# A nanobody against a bacterial thioredoxin-like protein

The starting design was a 116-residue nanobody, modelled against a helix, a loop and a strand of a bacterial thioredoxin-like fold domain-containing protein. All structures and binding outcomes described here were computed, not measured.

Target sequence: MEIKVLGPGCAKCKEAEKVVLEAVTESGVDATVEKVADFQQIASFGVFSTPAVVINGEVKVVGKVPSKTDVLSWLK

Starting nanobody: QLQLVESGGGLVQAGGSMRLSCAASGTIYFYIMGWHRQAPGKQRELVAKILGERTTYDDSVKGRFTISRDNTKNTVYLQMNSLKVEDTAVYYCAAREILRGGPEYWGQGTQVTVSS

Co-folded model of the target and the binder:
Amino acid sequence: MEIKVLGPGCAKCKEAEKVVLEAVTESGVDATVEKVADFQQIASFGVFSTPAVVINGEVKVVGKVPSKTDVLSWLK
Amino acid sequence: QLQLVESGGGLVQAGGSMRLSCAASGTIYFYIMGWHRQAPGKQRELVAKILGERTTYDDSVKGRFTISRDNTKNTVYLQMNSLKVEDTAVYYCAAREILRGGPEYWGQGTQVTVSS
């Protein structure tokens, strides 16, 4: 499972990263989490507002910090 | 920088039990923690790993070894039961962040010798 947190490192982007890391840790899912900060790469996902979360190539949320509950539901 | 210190190794008779400990210098919460071993003349191999409450074991140790963690003490354990001579190796504690691109950390190793 591949998880990407898209964002240039703003406060909300860092918060989203932490929520994703917490959810992965709690679930124990064998996943890789990658930060993507390059604007051209972020745009290549069709994303123009950050933070965003992409799981296995599918955009799950754009422009807001997801809840841990939402992330846990996406890892199932 | 995370530092890992193993303890608990030594000499034990086949069929016996031993518990290894790995004390970390900081929080291990966001880390995949693991035990690896290296027998003389062999490559280092994964024995067990843990993330959260999910554990994974090499087939050669399933049912005999148990990995556990205590996040309040930042410590990981390996309970080894029904030890075999083939389990003789240097055992290493390892930590890897779940965030890709983070460094891996390794302890210095502790020798486990199983006599017949």

Residues are numbered sequentially along each chain, not by an antibody scheme. The binder's CDR1 lay on the helix, with Y29 against target T25 and F30 against target L21 and E22. In CDR2, L51 touched target T25 and G28 where the helix gives way to the loop, and R54 hydrogen-bonded to the backbone of target G28.

CDR3 ran along the strand, where binder I98 and R100 both formed main-chain hydrogen bonds with target V33. I98 also rested on target L21 and V24, binder L99 lay against target V33 and K35, and R100 made a salt bridge with target E34.

Each trial mutated the best binder so far, called the reference, and was compared with it.

## Trial 1: L51→F

L51→F was predicted to be unfavorable for binding. Leucine had fitted against target T25 and G28, whereas the variant could not be placed reliably. A rigid ring may be too bulky for the end of the helix. Leucine stayed.

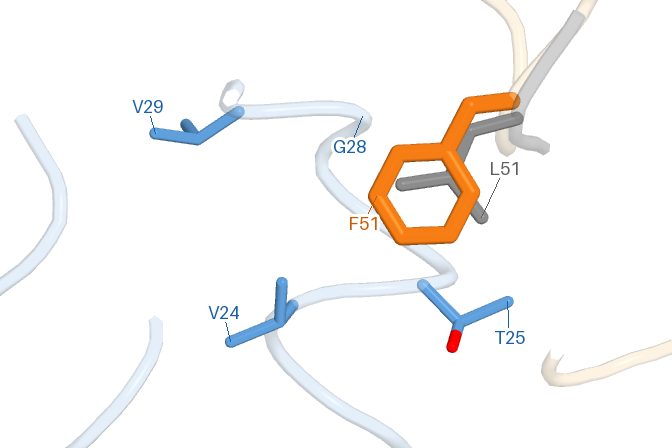
Binder L51→F, with the old side chain gray, the new one orange, and target V24, T25, G28 and V29 blue. Only one of the repeated predictions is pictured each time, with dashes for its possible hydrogen bonds; the discussion ignores those that don't recur across predictions.

## Trial 2: L51→Q

Compared with the reference, L51→Q was predicted to reduce affinity. No dependable arrangement emerged to replace leucine's contacts with target T25 and G28. Glutamine is similar in size but polar, which suggests that hydrophobic character mattered here. The mutation was dropped.

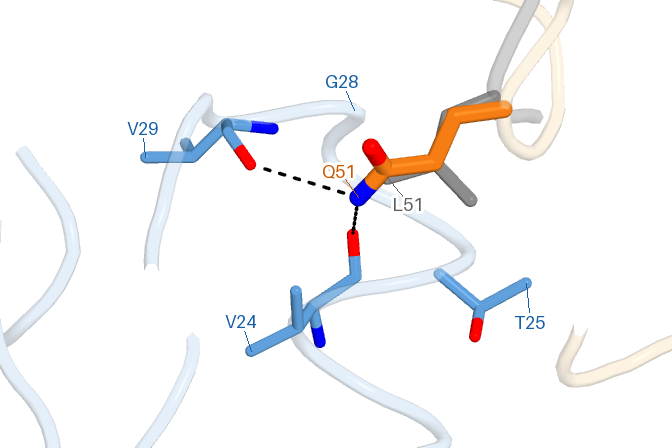
Binder L51→Q beside target V24, T25, G28 and V29.

## Trial 3: R100→H

The R100→H variant was modelled to bind about as well as the reference. Histidine kept the main-chain bond to target V33 and still touched target E34, though without the salt bridge, while binder F30 gained contact with target T25. The ion pair therefore seemed dispensable, but arginine remained in the reference.

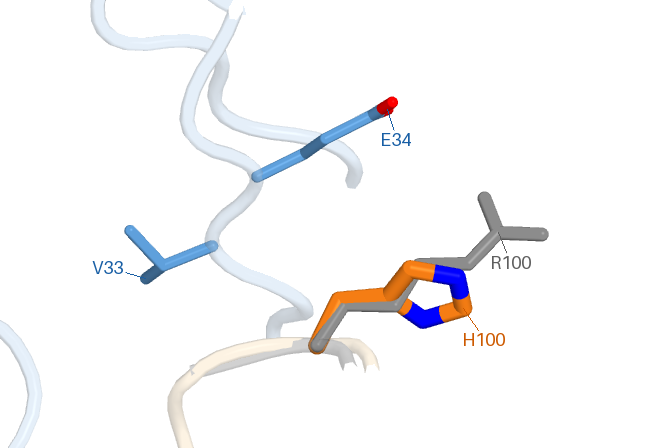
Binder R100→H beside target V33 and E34.

## Trial 4: I98→Y

I98→Y was computed to be unfavorable for binding. Isoleucine had linked two parts of the site, its side chain on target L21 and V24 and its backbone bonded to target V33. The variant's position was uncertain, but a large phenol ring might not allow both interactions at once. Isoleucine was retained.

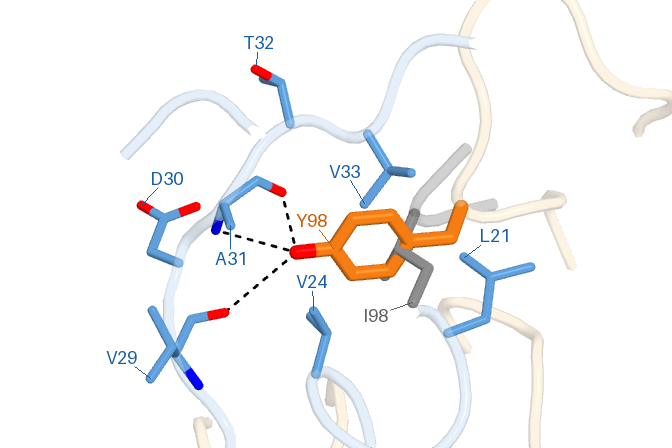
Binder I98→Y with target L21, V24 and the segment from V29 to V33.

## Trial 5: I98→G and L99→W

Together, I98→G and L99→W were predicted to reduce affinity. The original CDR3 pair had covered target L21, V24, V33 and K35, and the variant gave no trustworthy complex. Glycine removes a hydrophobic side chain and loosens the backbone, while tryptophan adds bulk. Either could have been responsible, and neither was kept.

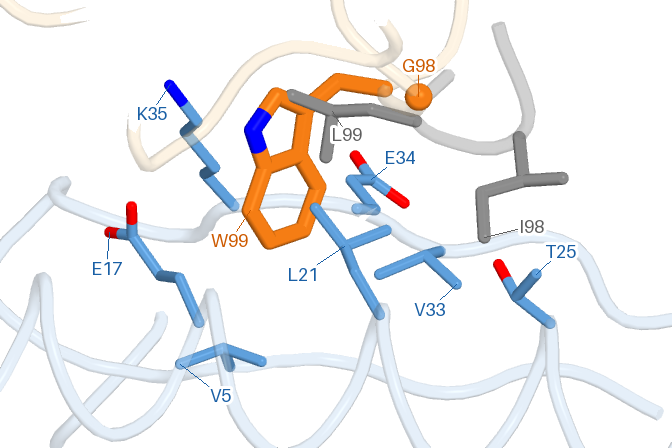
Binder I98→G and L99→W with target residues including L21, V33 and K35.

## Trial 6: F30→Y and R100→P

With F30→Y and R100→P, the nanobody was modelled to bind far worse, and the pair was rejected. Its contacts could not be established. Proline lacks the amide hydrogen that a backbone donates, so it may have disrupted pairing with target V33. Tyrosine, however, added a hydroxyl to the ring that had lain on target L21 and E22, and the two effects were not separated.

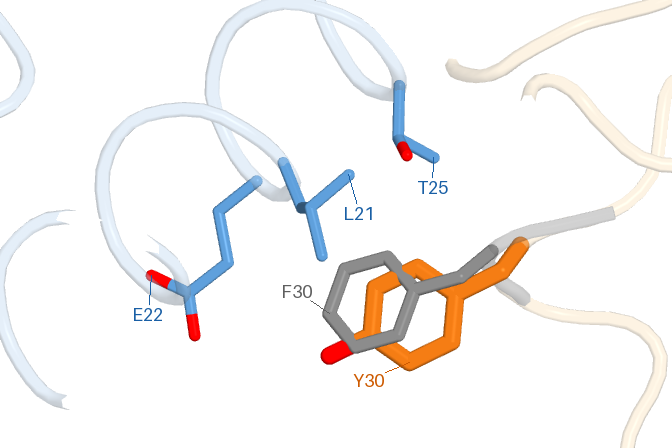
Binder F30→Y beside target L21, E22 and T25.

## Trial 7: L51→Y

L51→Y was predicted to be unfavorable for binding and was not kept. As with phenylalanine, the fit against target T25 and G28 gave way to an uncertain placement, again suggesting that a large aromatic group suited this spot poorly.

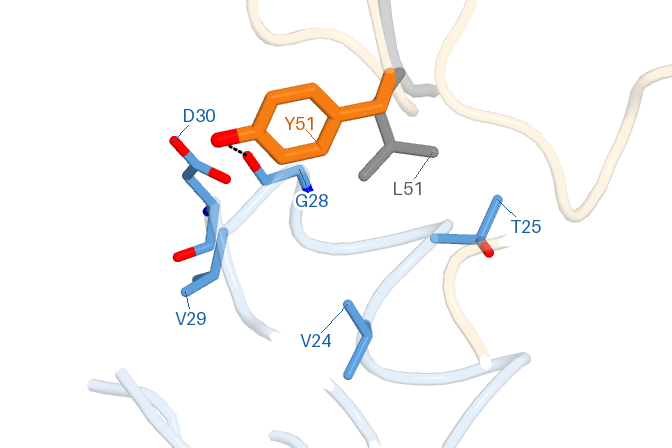
Binder L51→Y beside target V24, T25, G28, V29 and D30.

## Trial 8: R100→K

Relative to the reference, R100→K was predicted to enhance affinity. Lysine preserved the main-chain bond to target V33 and lay against target E34, although arginine's salt bridge was absent from this model. It carries the same charge on a slimmer side chain, but the contacts did not explain the gain. The variant became the reference.

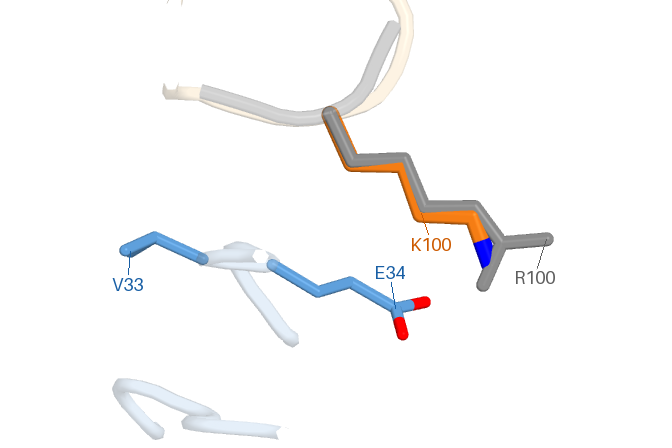
Binder R100→K beside target V33 and E34.

## Trial 9: P103→G

The P103→G variant was modelled to bind better. Neither residue at this CDR3 position made lasting contact with the target, so the effect was presumably indirect. Exchanging proline's constrained backbone for glycine may have let the loop settle more easily along the strand. G103 was carried forward with K100.

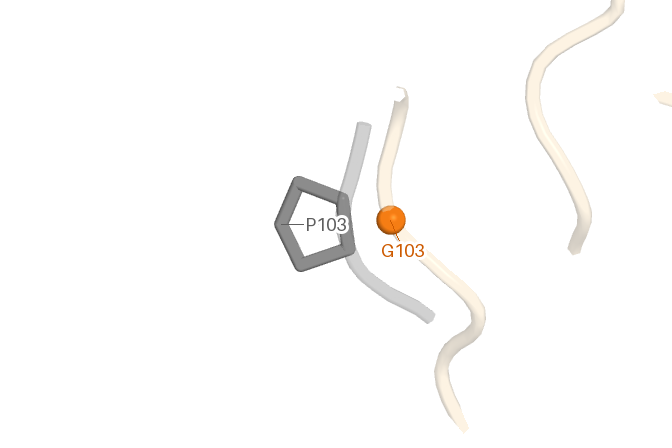
Binder P103→G, with no target residue close enough to be drawn.

## Trial 10: L51→Y

Tried on the reference carrying K100 and G103, L51→Y was computed to be strongly unfavorable. Leucine had still met target T25 and G28, and the tyrosine variant again had no well-defined position. The CDR3 changes had apparently done nothing to accommodate the ring, and leucine stayed.

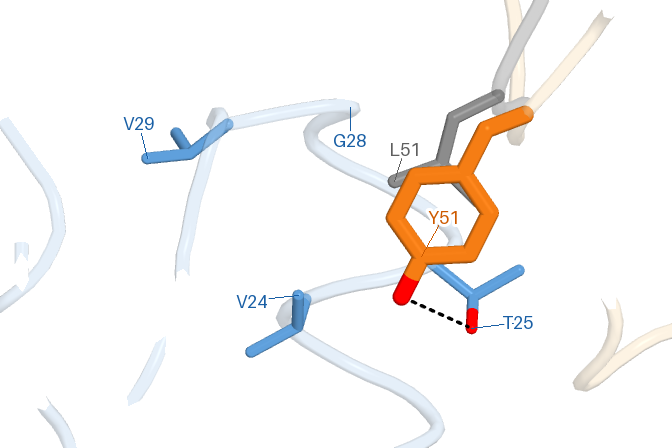
Binder L51→Y beside target V24, T25, G28 and V29.

## Trial 11: I32→V and T55→A

The combination of I32→V and T55→A was predicted to enhance affinity. In CDR1, I32 had only grazed target D30, and valine made no persistent contact. Position 55 in CDR2 had none before or after. Binder L51, however, now also reached target V24, so the smaller side chains may have allowed a closer seating on the helix. Neither mutation could be credited alone, and both entered the reference.

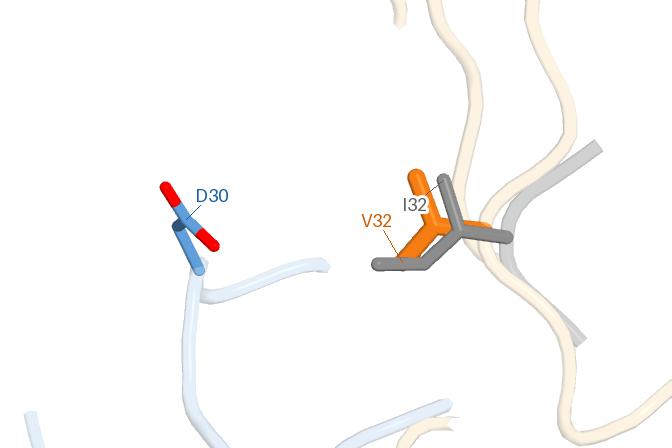
Binder I32→V beside target D30.

## Trial 12: L51→A and A55→T

The variant with L51→A and the reversion A55→T was modelled to bind far worse. Leucine had spanned target V24, T25 and G28, a surface that alanine's methyl group could hardly cover. That loss is a plausible cause, but the new complex was too uncertain to interpret and the reversion may have contributed. Both were discarded.

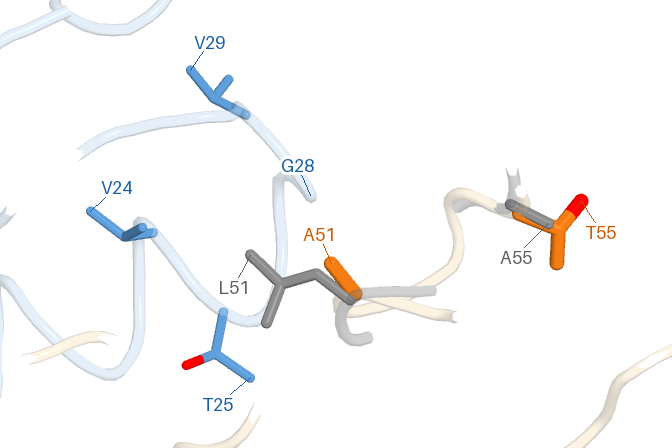
Binder L51→A and A55→T with target V24, T25, G28 and V29.

## Trial 13: E97→S

E97→S was predicted to be favorable for binding. Neither side chain at this CDR3 position engaged the target consistently, but binder K100 gained contact with target T32. Removing a negative charge may also have eased the approach to a surface bearing the target's acidic D30 and E34. S97 joined the reference.

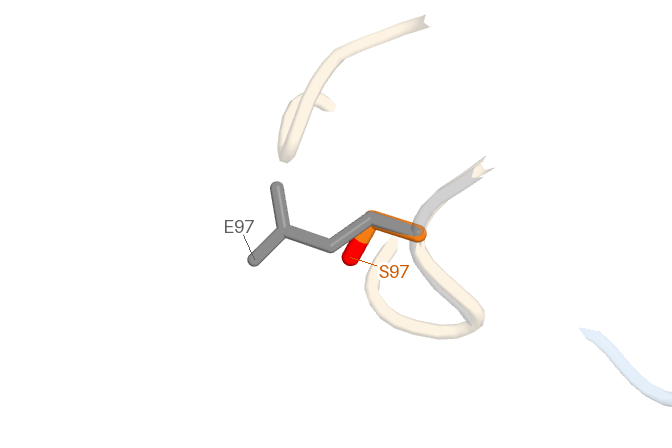
Binder E97→S, with no target residue near enough to be shown.

## Trial 14: F30→H and L51→H

F30→H with L51→H was predicted to reduce affinity greatly. Binder H30 kept target L21, lost target E22 and hydrogen-bonded to target T25. Binder H51 kept target V24 and G28, lost target T25 and hydrogen-bonded to the backbone of target G28 and V29. Binder L99 also parted from target K35. The new bonds may not have repaid the cost of desolvating polar rings and losing hydrophobic contact. The reference stood.

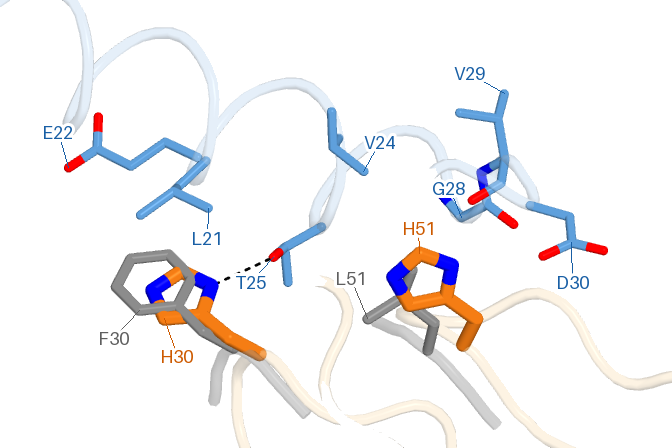
Binder F30→H and L51→H with target residues including L21, T25, G28 and V29.

## Trial 15: F30→H

With F30→H alone, the nanobody was modelled to bind much as before. Histidine lay on target L21 and E22 as phenylalanine had, and its added hydrogen bond to target T25 brought no evident benefit. This pointed to L51→H, alone or in combination, as the source of the preceding loss. F30 was retained.

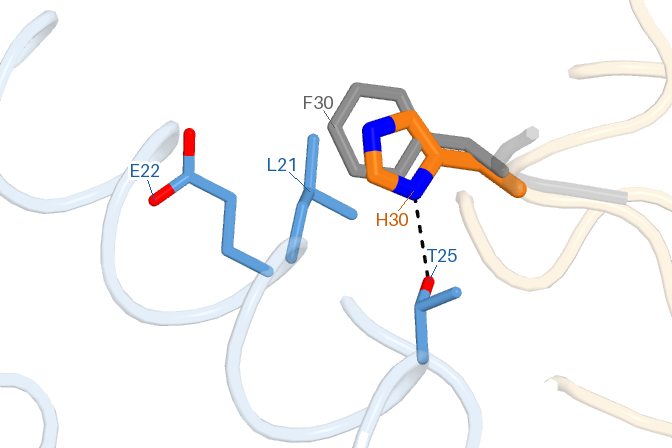
Binder F30→H beside target L21, E22 and T25.

## Trial 16: Y29→L

Y29→L was computed to be neutral for binding. Tyrosine had rested on target T25, which leucine only brushed, suggesting that this CDR1 contact contributed little. The reference kept Y29.

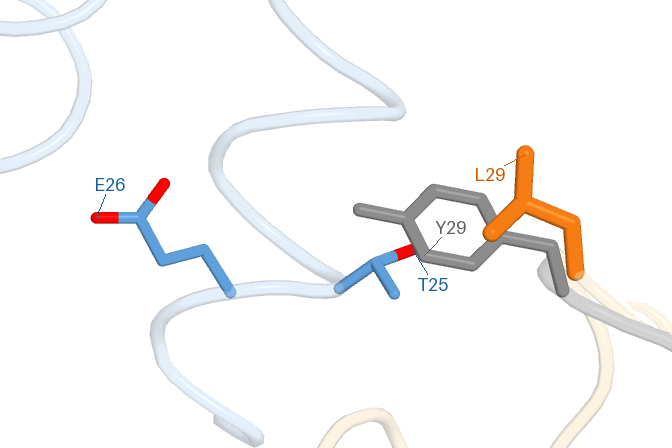
Binder Y29→L beside target T25 and E26.

## Trial 17: L99→M and K100→V

Compared with the reference, L99→M with K100→V was predicted to preserve affinity. Methionine stayed on target V33 and exchanged target K35 for L21. Lysine had by now been touching target T32 and forming a salt bridge with target E34. Valine gave up both interactions but lay against target V33 and E34 and kept the main-chain bond. Backbone pairing again seemed more important than charge, although the mutations may have offset each other. Neither was adopted.

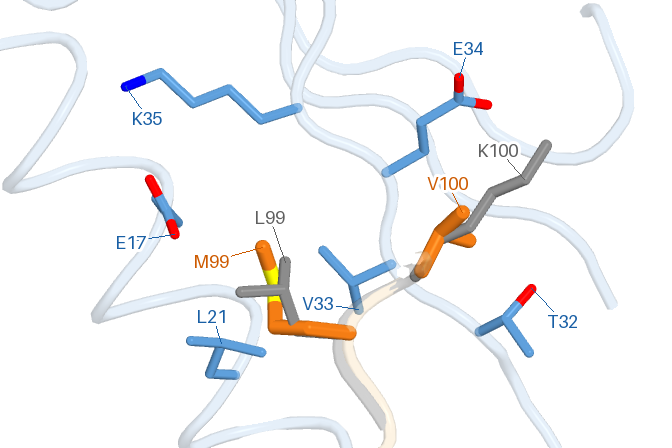
Binder L99→M and K100→V with target E17, L21 and the segment from T32 to K35.

## Trial 18: F30→I

The F30→I variant was modelled to bind far worse. Isoleucine lost the ring's contacts with target L21 and E22 and only skimmed target T25, while binder L99 shifted from target K35 to L21. Since histidine had been tolerated, the position appeared to need the reach and flat face of a ring more than hydrophobicity alone. Phenylalanine stayed.

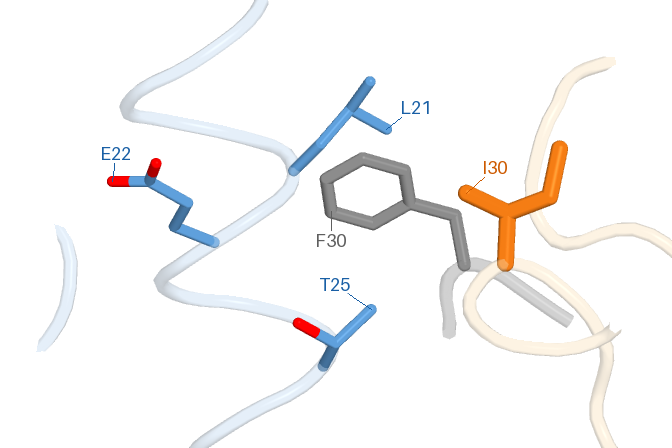
Binder F30→I beside target L21, E22 and T25.

## Trial 19: G52→P and R54→K

The CDR2 pair G52→P and R54→K was predicted to be strongly unfavorable. Proline pressed on target T25, which glycine had scarcely reached, and lysine met target G28 as arginine had. Binder L51 lost its contact with target T25, while binder F30 gained one. Proline may have reshaped the loop at leucine's expense, though a role for lysine could not be excluded. Both were rejected.

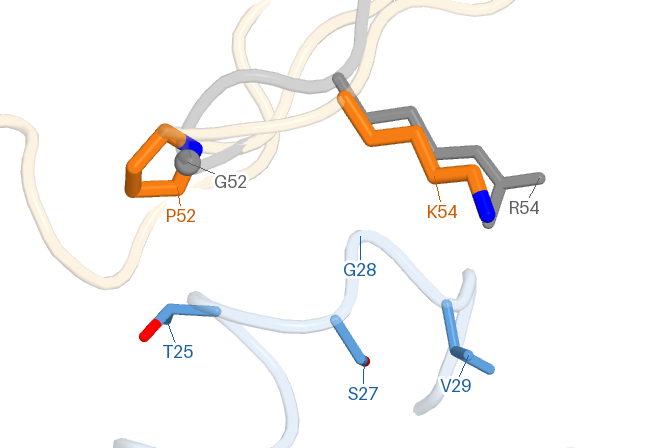
Binder G52→P and R54→K with target T25, S27, G28 and V29.

## The final design: I32→V, T55→A, E97→S, R100→K and P103→G

The best design was the reference established in trial 13. It was predicted to bind far better than the start, and its interface was modelled with confidence.

Final nanobody: QLQLVESGGGLVQAGGSMRLSCAASGTIYFYVMGWHRQAPGKQRELVAKILGERATYDDSVKGRFTISRDNTKNTVYLQMNSLKVEDTAVYYCAARSILKGGGEYWGQGTQVTVSS

Most of the original contacts survived. In addition, binder L51 reached target V24, binder K100 touched target T32, and binder R96 formed a salt bridge with target D30. Binder R54 still lay against target G28, but without its initial hydrogen bond.

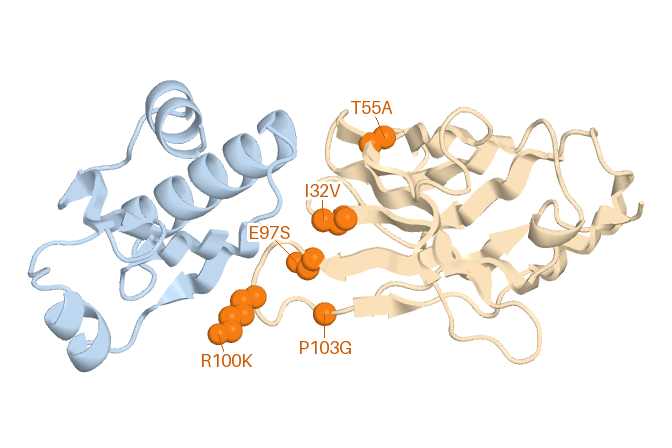
The whole final complex, with the target pale blue, the binder pale orange and side chains that differ from the start as orange spheres.

## What this target wants from a binder

The predictions favored closely fitted, largely hydrophobic contact with the helix and its adjoining loop. Binder position 51 did best with leucine against target V24, T25 and G28, and every variant with an aromatic, polar or smaller residue there fared worse. Position 30 favored a flat ring, phenylalanine or histidine, over target L21 and E22, whereas position 29 tolerated leucine. Position 98 preferred isoleucine to tyrosine against target L21 and V24.

Along the strand, the favored designs kept main-chain hydrogen bonds from binder positions 98 and 100 to target V33, with leucine at 99 between them. Lysine did best at 100, although a salt bridge to target E34 appeared optional. The other gains came from smaller residues with no lasting target contact: binder S97, G103, and V32 together with A55.

The predictions argued against trading the fit of binder L51 for hydrogen bonds, and against replacing the ring at 30 with a branched aliphatic side chain. Less certainly, because each was tested only in a pair, they also discouraged proline at binder positions 52 or 100, and glycine at 98 alongside tryptophan at 99.